Substitutions in an antibody Fv against a GIY-YIG nuclease family protein

The target is a GIY-YIG nuclease family protein from Idiomarina sp. 29L: MSWFVYILKCSDNTYYTGVTKDLKRRVEEHNGDDKKAAKYTKSRRPVCLFWSEPHESRSSACQREAAIKRMRRTEKVELASGV

The starting Fv, numbered sequentially along its heavy (H:) and light (L:) chains, is: VH: EVQLVQSGPELKKPGASVKVSCKASGYTFTNDPINWVRQAPGQGLEWMGWIYPGTGKTTYADDFKGRFVFSLDTSVSTAYLQISSLKAEDTAVYYCERSGTTDNWGQGTLVTVSS VL: DIQVTQSPSSLSASVGDRVTITCITSTDDGYIANWYQQKPGKVPKLLISGSIILQPGVPSRFSGSGSGTDFTLTISSLQPEDVATYYCLQARKKLATFGQGTKVEIK

Folding the sequences together gives this model.
């Protein structure tokens, strides 16, 4: 079962990075579940899936997540062409 | 309300050049890339590439490296597509589109190239 | 560039039918596959982002699935207003490619 690193684009045009096993469920939680959504995304709804990347392990996904969180906004935008 | 308003239709002869404009309003122009998309008559959509007003960086699909040039004037929130050495096969509608999951398209610009 | 093959090229179905459109990519990098609808004479409209996320205002009869190289758009019960050409767009590594489109008609 794959892990995913993902980036959400928030309504204020900021970006949120996370890790999950289930992209659809997690995006739905961010947009509609006040208990399971991150505080950051809950106050910035709606959020949209901007980019994702599959990983074979949680460790690999978390390492990639940390690297993405260190990126400047412009680097995150450039990470995903056409989207 | 986000709008992308493109310049009007163009009729050109082979060998000429054309510059299509795409004026953005209703959002911060430098936040999001602009995609350029071509649709020849009766054909499907072709992704040409994008330009990011935040950095000026461009990316072109392989078939559009050369005669096709994206540019910007950020002072008027406008993206441009220039096509040089026009050929008959360049006849198409050219769209600009705001990149991201919130979808905004220009109305399209028909460029017709005929002798 | 990414090669994207969309099938079928066209289809004709009755109102209420389940319609499935597939999009197969030349690489398995696992990424965004957006789905667009273009009605005759109109500009394209985004239906599904990130392969699976239905856009606001899009009827729930539309759904997306898949990952890797195989992606699917499903219309669970075709309606007359769904007559359009549907395109997948695959984006990875700063490049994107449209499939050739699927024209959907009512019998």
């Amino acid at each position: 079962m794959s892990w995913f690193v993902y980036i959400l684009k928030c309504s204020d045009n900021t970006y949120y990075t996370g890790v999950t096993k289930d992209l659809k469920r997690r995006v739905e939680e961010h947009n509609g579940d006040d208990k399971k959504a991150a505080k950051y995304t809950k106050s910035r709804r709606p959020v949209c899936l901007f980019w994702s990347e599959p990983h074979e392990s949680r460790s690999s996904a978390c390492q990639r997540e940390a690297a993405i969180k260190r990126m400047r906004r412009t680097e995150k935008v450039e990470l995903a062409s056409g989207v | 309300e986000v709008q992308l308003v493109q310049s009007g239709p163009e009729l050109k002869k082979p060998g000429a050049s054309v510059k299509v404009s795409c004026k953005a309003s209703g959002y911060t122009f430098t936040n999001d890339p602009i995609n350029w998309v071509r649709q020849a008559p009766g054909q499907g959509l072709e992704w040409m590439g994008w330009i990011y007003p935040g950095t000026g960086k461009t990316t072109y699909a392989d078939d559009f490296k050369g005669r096709f040039v994206f540019s910007l004037d950020t002072s008027v929130s406008t993206a441009y597509l220039q096509i040089s050495s026009l050929k008959a096969e360049d006849t198409a509608v050219y769209y600009c589109e705001r990149s991201g999951t919130t979808d905004n398209w220009g109305q399209g610009t028909l460029v017709t190239v005929s002798s | 560039d990414i090669q994207v093959t969309q099938s079928p090229s066209s289809l004709s179905a009755s109102v209420g039918d389940r319609v499935t459109i597939t999009c197969i990519t030349s690489t398995d990098d696992g990424y965004i596959a957006n789905w667009y609808q273009q009605k005759p004479g109109k500009v394209p409209k985004l239906l599904i982002s990130g392969s699976i996320i239905l856009q606001p205002g899009v009827p729930s009869r539309f759904s997306g699935s898949g990952s890797g190289t195989d992606f699917t758009l499903t219309i669970s019960s075709l309606q007359p207003e769904d007559v359009a050409t549907y395109y997948c767009l695959q984006a990875r590594k700063k490049l994107a490619t449209f499939g050739q489109g699927t024209k959907v008609e009512i019998k």

Every structure and every effect on binding here is inferred by computation, not observed.

We begin with H:G100D and L:L95A, a large predicted loss against the starting design, our reference. Residues without a prefix are the target's. H:Gly100 in CDR-H3 only grazes Lys9 and Val83, while L:Leu95 in CDR-L3 hydrogen-bonds to Ser81 through its backbone. The mutant has no reliable pose to inspect, but there may be little room for a side chain at the glycine.

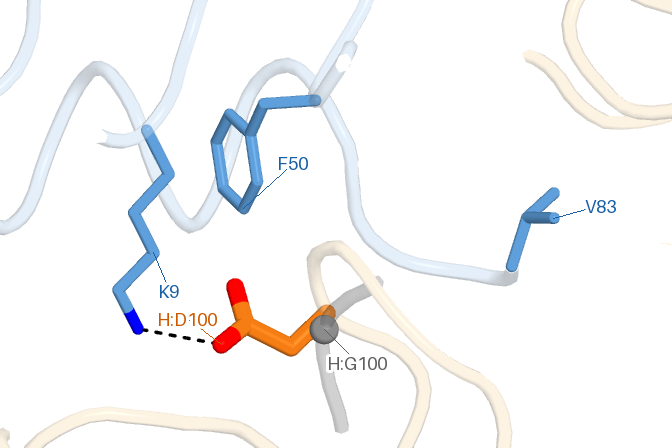
H:G100D near Lys9, Phe50 and Val83, with the old side chain gray, the new one orange and target residues blue. Only one of the repeated predictions is pictured each time, with dashes for its possible hydrogen bonds; some don't hold up in repeat predictions, and the text doesn't count them.

Pairing H:G100L with L:I53F is predicted to weaken binding. In the reference, L:Ile53 of CDR-L2 rests against the helical Val27. Both substitutions add bulk, so crowding is plausible, although the model cannot place this mutant with confidence.

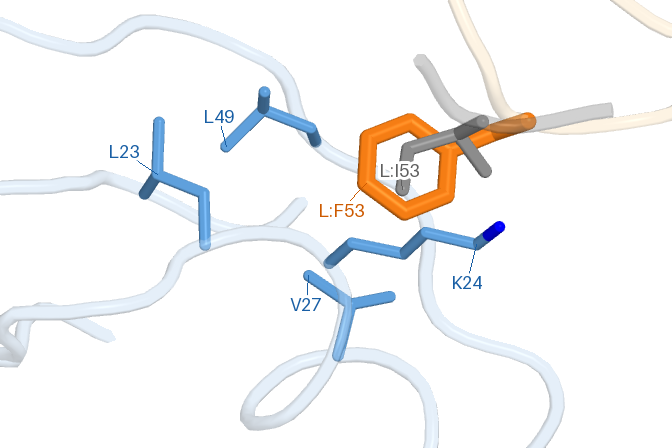
L:I53F near Leu23, Lys24, Val27 and Leu49.

H:Y52K with L:Y31L is predicted to be very harmful. H:Tyr52 of CDR-H2 lies along a target helix, covering Thr74, Val77 and Glu78 and hydrogen-bonding to Arg73; L:Tyr31 of CDR-L1 just brushes Ser52. No dependable pose emerges. A flexible lysine might pair with Glu78, but would probably replace the broad ring poorly.

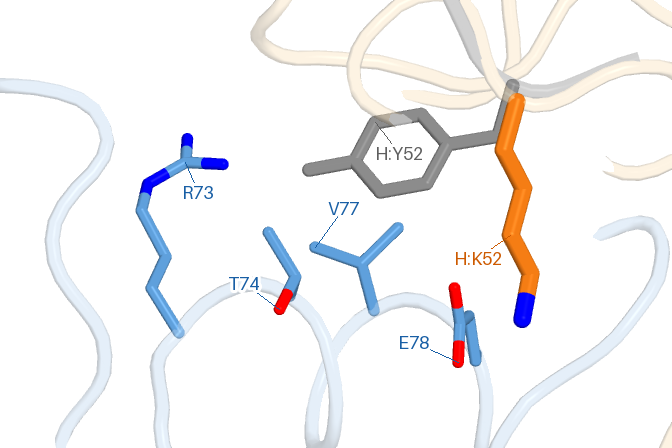
H:Y52K, laid onto the reference pose, beside Arg73, Thr74, Val77 and Glu78.

For H:P33W with L:A91S, the prediction is a large loss. H:Pro33 in CDR-H1 sits against Val77, and L:Ala91 lies at the fringe of Ser81 and Val83. The mutant's placement is uncertain, but tryptophan may be too large for the proline's site, and it removes a constraint on the loop.

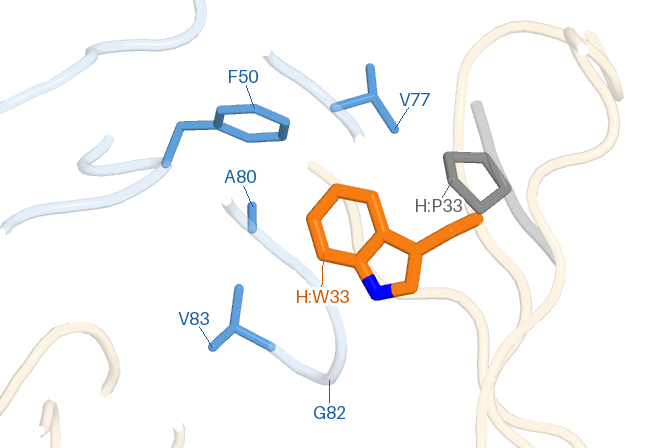
H:P33W near Phe50, Val77, Ala80 and Val83.

The combination of H:N31D, L:I32F and L:I52F is predicted to be harmless, with no clear gain. H:Asp31 keeps the backbone hydrogen bond to Arg73 and now leans against that residue. L:Phe32 retains Leu49 and Val83 but loses Trp51, while L:Phe52 holds Lys24 and trades Leu23 for Val27. Elsewhere, hydrogen bonds come and go, and H:Lys57 loses its salt bridge to Glu78. These exchanges may cancel, and the reference stays.

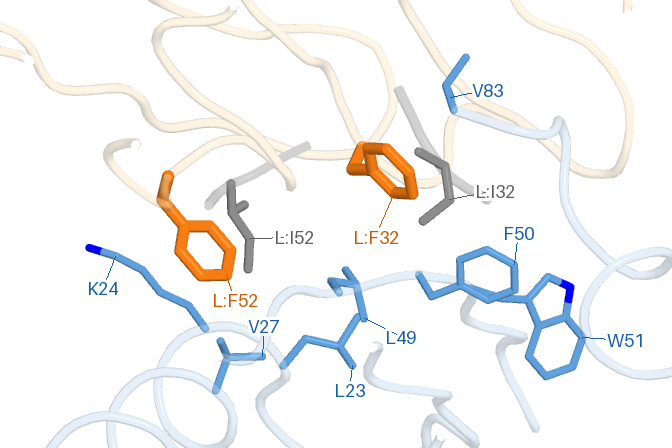
L:I32F and L:I52F among Leu23, Lys24, Val27, Leu49, Trp51 and Val83.

H:N31L together with H:P33Y is predicted to weaken binding sharply, leaving no trustworthy pose. Leucine brings a nonpolar side chain to where H:Asn31 meets Arg73, and tyrosine again puts a large ring where proline meets Val77. Either could be responsible.

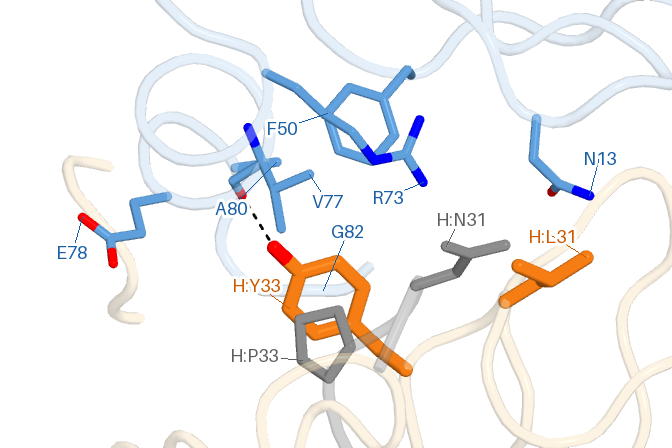
H:P33Y and H:N31L near Asn13, Arg73, Val77 and Glu78.

Next come H:W50Y, H:Y52W and L:I32V, a large predicted loss. In the reference, H:Trp50 covers Glu78 and Ser81 beside H:Tyr52, and L:Ile32 touches Leu49, Trp51 and Val83. The new arrangement is unresolved. Swapping the rings preserves aromatic character, so shape may matter here, though the shorter valine could also cost packing.

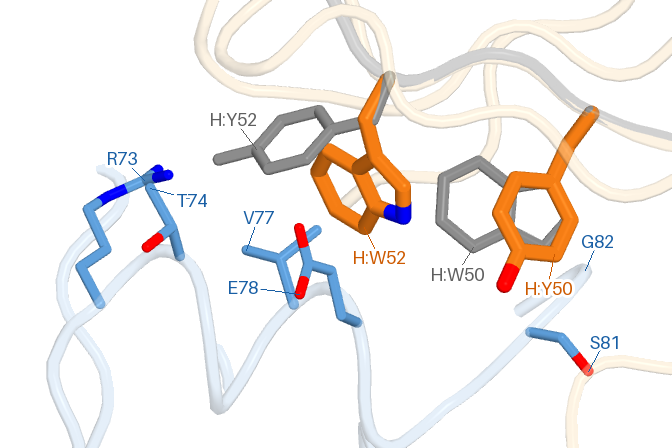
H:Y52W and H:W50Y, laid onto the reference pose, beside Thr74, Val77, Glu78 and Ser81.

L:I53M with L:K94G leaves predicted binding about the same. Methionine meets Val27 just as isoleucine does. Glycine gives up the packing and backbone hydrogen bond that L:Lys94 makes with Ser81, suggesting that these are dispensable here. Neither substitution is kept.

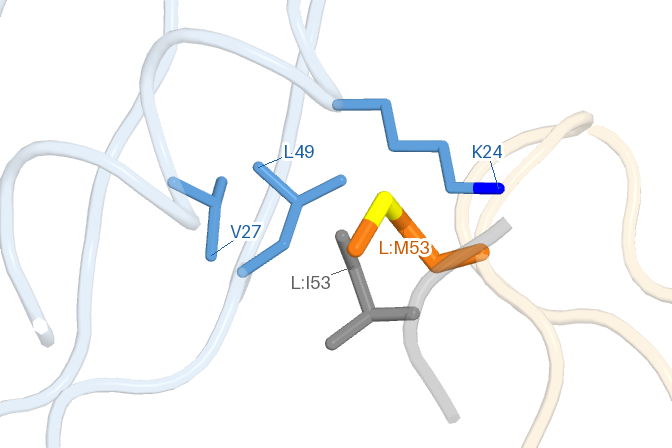
L:I53M near Lys24, Val27 and Leu49.

The mutant carrying L:I32Y, L:A91S and L:K94G is predicted to be harmful. L:Tyr32 keeps only Val83, losing Leu49 and Trp51. L:Ser91 settles against Val83, and L:Gly94 again lets go of Ser81. Since the glycine was tolerated before, lost hydrophobic packing on the target strand is a reasonable suspect.

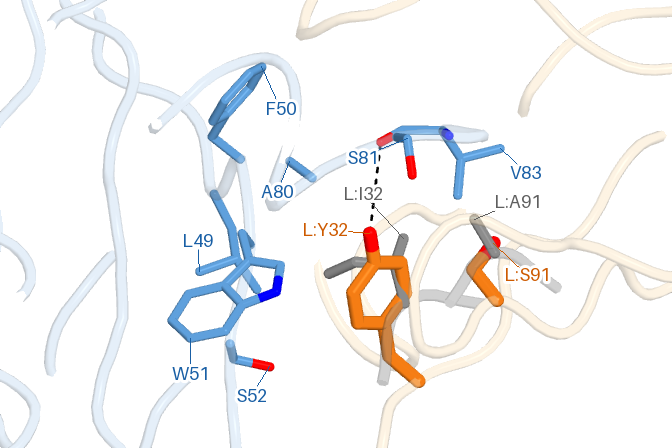
L:I32Y and L:A91S near Leu49, Trp51, Ser81 and Val83.

Combining L:I52F and L:I53M is predicted to strengthen binding. L:Phe52 keeps Leu23 and Lys24 and adds Val27 and Leu49, while L:Met53 extends from Val27 to Cys48 and Leu49. A flat ring beside a flexible chain seems to suit this largely nonpolar patch between helix and strand. Each appeared earlier in a neutral mutant, so they may work as a pair. This becomes the reference.

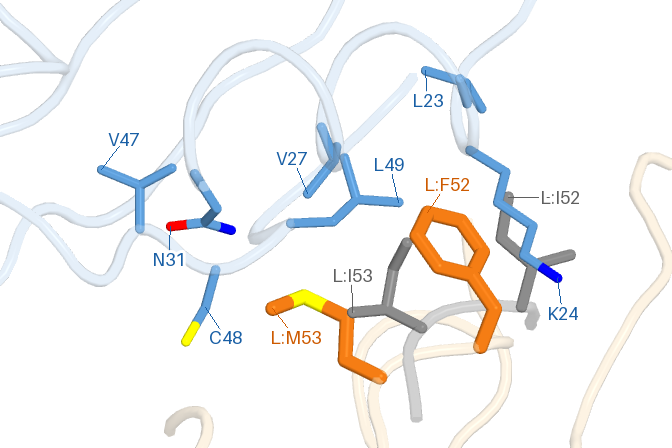
L:I52F and L:I53M beside Leu23, Lys24, Val27, Cys48 and Leu49.

On that background, H:Y52R with L:Y31H gives a large predicted loss. Arginine retains Glu78 but abandons Thr74 and Val77, and nearby H:Thr55 loses its hydrogen bond to Glu78. L:Tyr31 spans Trp51 through Pro54 in this reference; the smaller histidine keeps only Trp51 and the backbone hydrogen bond to Ser52. Both sites cover less surface, which probably contributes.

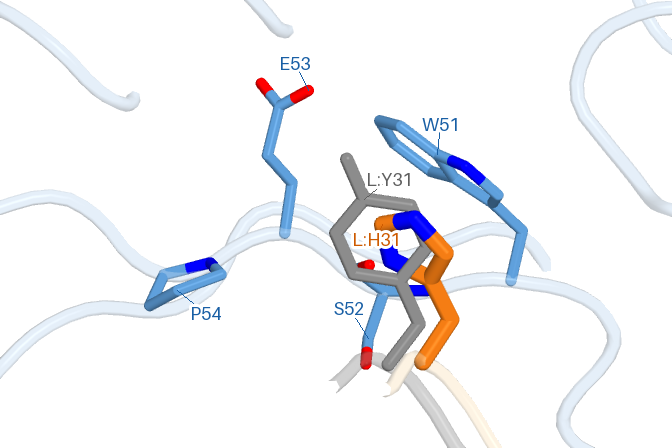
L:Y31H beside Trp51, Ser52, Glu53 and Pro54.

H:N31D with L:L95N is predicted to be helpful. H:Asp31 maintains the contacts with Arg73, whose charge it complements, and adds a hydrogen bond to Asn13. L:Asn95 restores a backbone hydrogen bond to Ser81, which the leucine now hardly reaches. These gains apparently outweigh losses elsewhere, including the H:Lys57 salt bridge. Both substitutions enter the reference, though we cannot divide the credit.

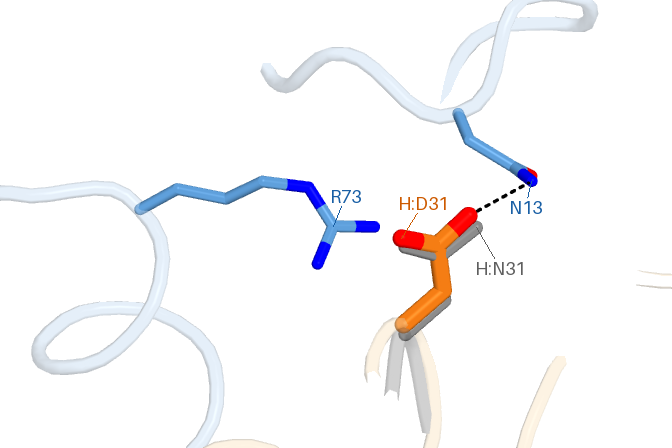
H:N31D beside Asn13 and Arg73.

H:T101F with L:I32F is a predicted loss. In CDR-H3, H:Thr101 touches Lys9 and Cys48, whereas phenylalanine touches only Lys9. L:Phe32 adds Val83 to its Leu49 contact, but its neighbor L:Tyr31 loses Ala80. The contacts do not clearly identify the cause.

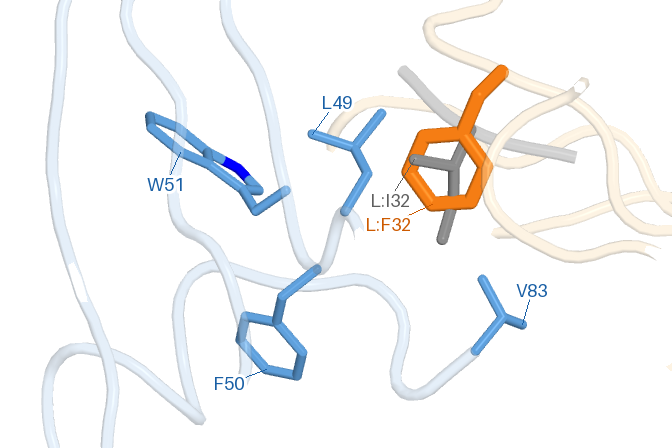
L:I32F near Leu49, Phe50, Trp51 and Val83.

H:D32S and H:Y52E together are predicted to be strongly harmful, and no credible pose remains. Serine cannot make the salt bridge that joins H:Asp32 to Lys9. Glutamate removes the ring from the helix and would put negative charge near Glu78, so both changes are chemically suspect.

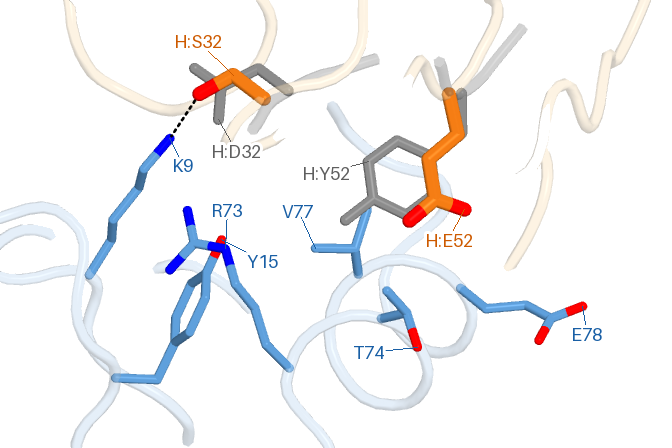
H:Y52E and H:D32S near Lys9, Arg73, Thr74, Val77 and Glu78.

With H:T102I, L:D29V and L:I32F, we get a predicted gain. Neither H:102 nor L:29 touches the target steadily, before or after. The pose shifts, however, and L:Phe32 lies along Leu49, Phe50, Trp51 and Ser52, where isoleucine reaches only Leu49. H:Asp32 takes over the Asn13 hydrogen bond from H:Asp31 and gains a salt bridge to Arg73. Because L:I32F also appeared in neutral and harmful mutants, its value may depend on the accompanying loop changes. All three enter the reference.

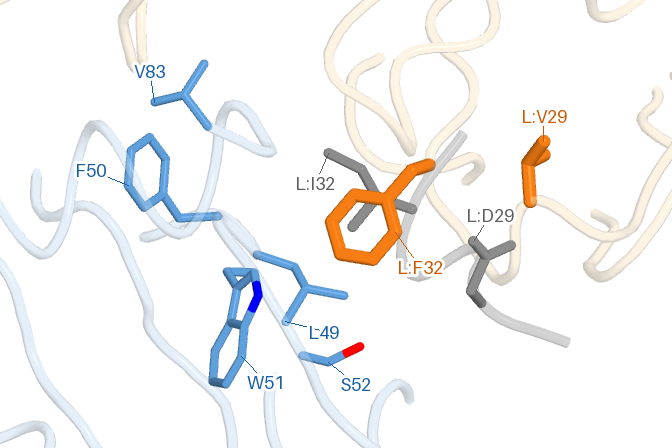
L:I32F and L:D29V, shown with Leu49, Phe50, Trp51, Ser52 and Val83.

H:T101F with L:F32Y is predicted to weaken binding. H:Phe101 spreads over Lys9 through Ser11 and Pro46 through Cys48, and its backbone bonds to Asn13, but the threonine's hydrogen bond to the Cys10 backbone is gone. L:Tyr32 keeps Trp51 and bonds to the Ser52 backbone while losing Leu49 and Phe50. As with the earlier tyrosine here, the hydroxyl may pull the ring away from Leu49. More contacts need not mean a better fit.

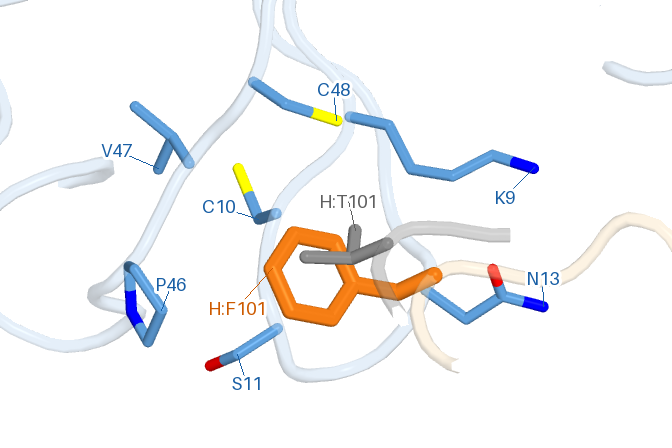
H:T101F among Lys9, Cys10, Asn13, Pro46 and Cys48.

L:Y31F, L:F52I and L:K94Y produce a large predicted loss. In the shifted pose, L:Tyr31 lies on Leu23 and Lys24; phenylalanine keeps only Leu23. Restoring L:Ile52 preserves Lys24 but gives up Val27. L:Tyr94 adds hydrogen bonds to the Ser81 and Gly82 backbones and packing with Val83, evidently without rescuing the mutant. Thinner coverage of the Leu23 helix may be the cost.

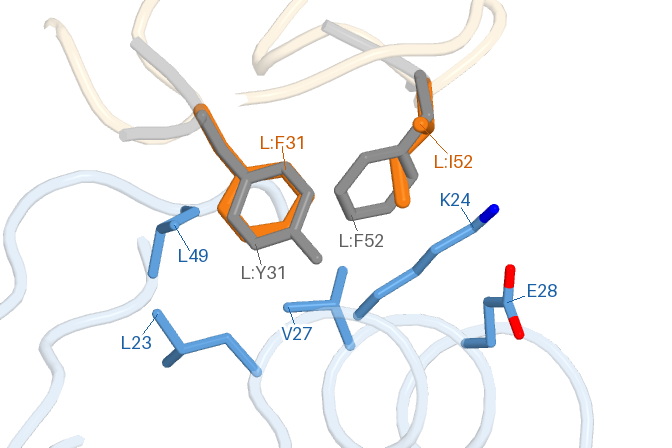
L:Y31F and L:F52I beside Leu23, Lys24 and Val27.

H:K57T with L:P56W is predicted to be harmless but brings no advantage, so neither is kept. Threonine replaces the lysine's packing and salt bridge at Glu78 with a hydrogen bond. Tryptophan makes no lasting contact, where L:Pro56 touches Pro46. Both positions appear tolerant.

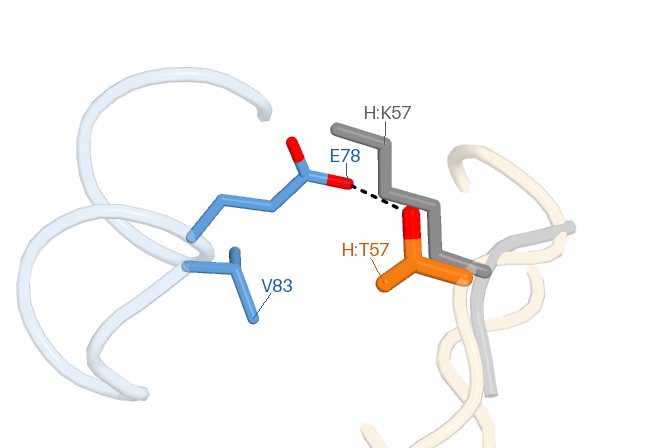
H:K57T near Glu78 and Val83.

The best design overall carries H:N31D, H:T102I, L:D29V, L:I32F, L:I52F, L:I53M and L:L95N. It has a confidently modelled interface and a large predicted gain over the start: VH: EVQLVQSGPELKKPGASVKVSCKASGYTFTDDPINWVRQAPGQGLEWMGWIYPGTGKTTYADDFKGRFVFSLDTSVSTAYLQISSLKAEDTAVYYCERSGTIDNWGQGTLVTVSS VL: DIQVTQSPSSLSASVGDRVTITCITSTDVGYFANWYQQKPGKVPKLLISGSFMLQPGVPSRFSGSGSGTDFTLTISSLQPEDVATYYCLQARKKNATFGQGTKVEIK

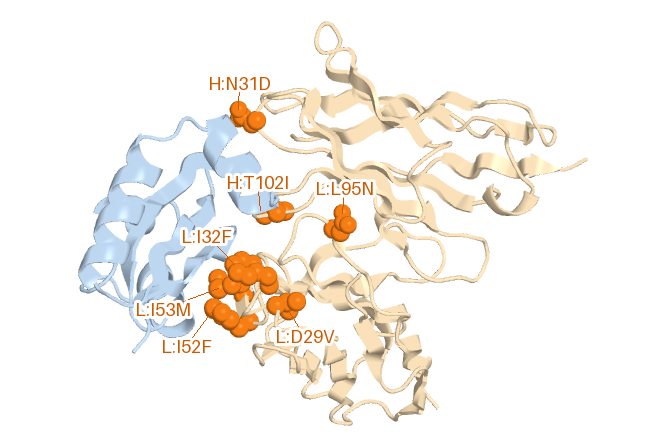
The final complex, with the target pale blue, the binder pale orange and side chains that differ from the start as orange spheres.

What, then, does this target want? With the caution that every substitution came in company, the predictions favor H:Tyr52 and a compact H:Pro33 against the helix bearing Thr74, Val77 and Glu78, with H:Thr55 bonding to Glu78 and H:Trp50 covering Ser81 and Val83. They favor aspartates at H:31 and H:32, facing Arg73, Lys9 and Asn13, and small residues at H:100 and H:101. In the light chain, they favor L:Tyr31, L:Phe52 and L:Met53 over Leu23, Lys24 and Val27, and, in the shifted pose, L:Phe32 along Leu49 through Ser52.

They argue against replacing H:Tyr52, L:Tyr31 or H:Gly100, against large rings at H:33 or H:101, and against tyrosine at L:32. There appears to be more freedom at H:57 and L:56.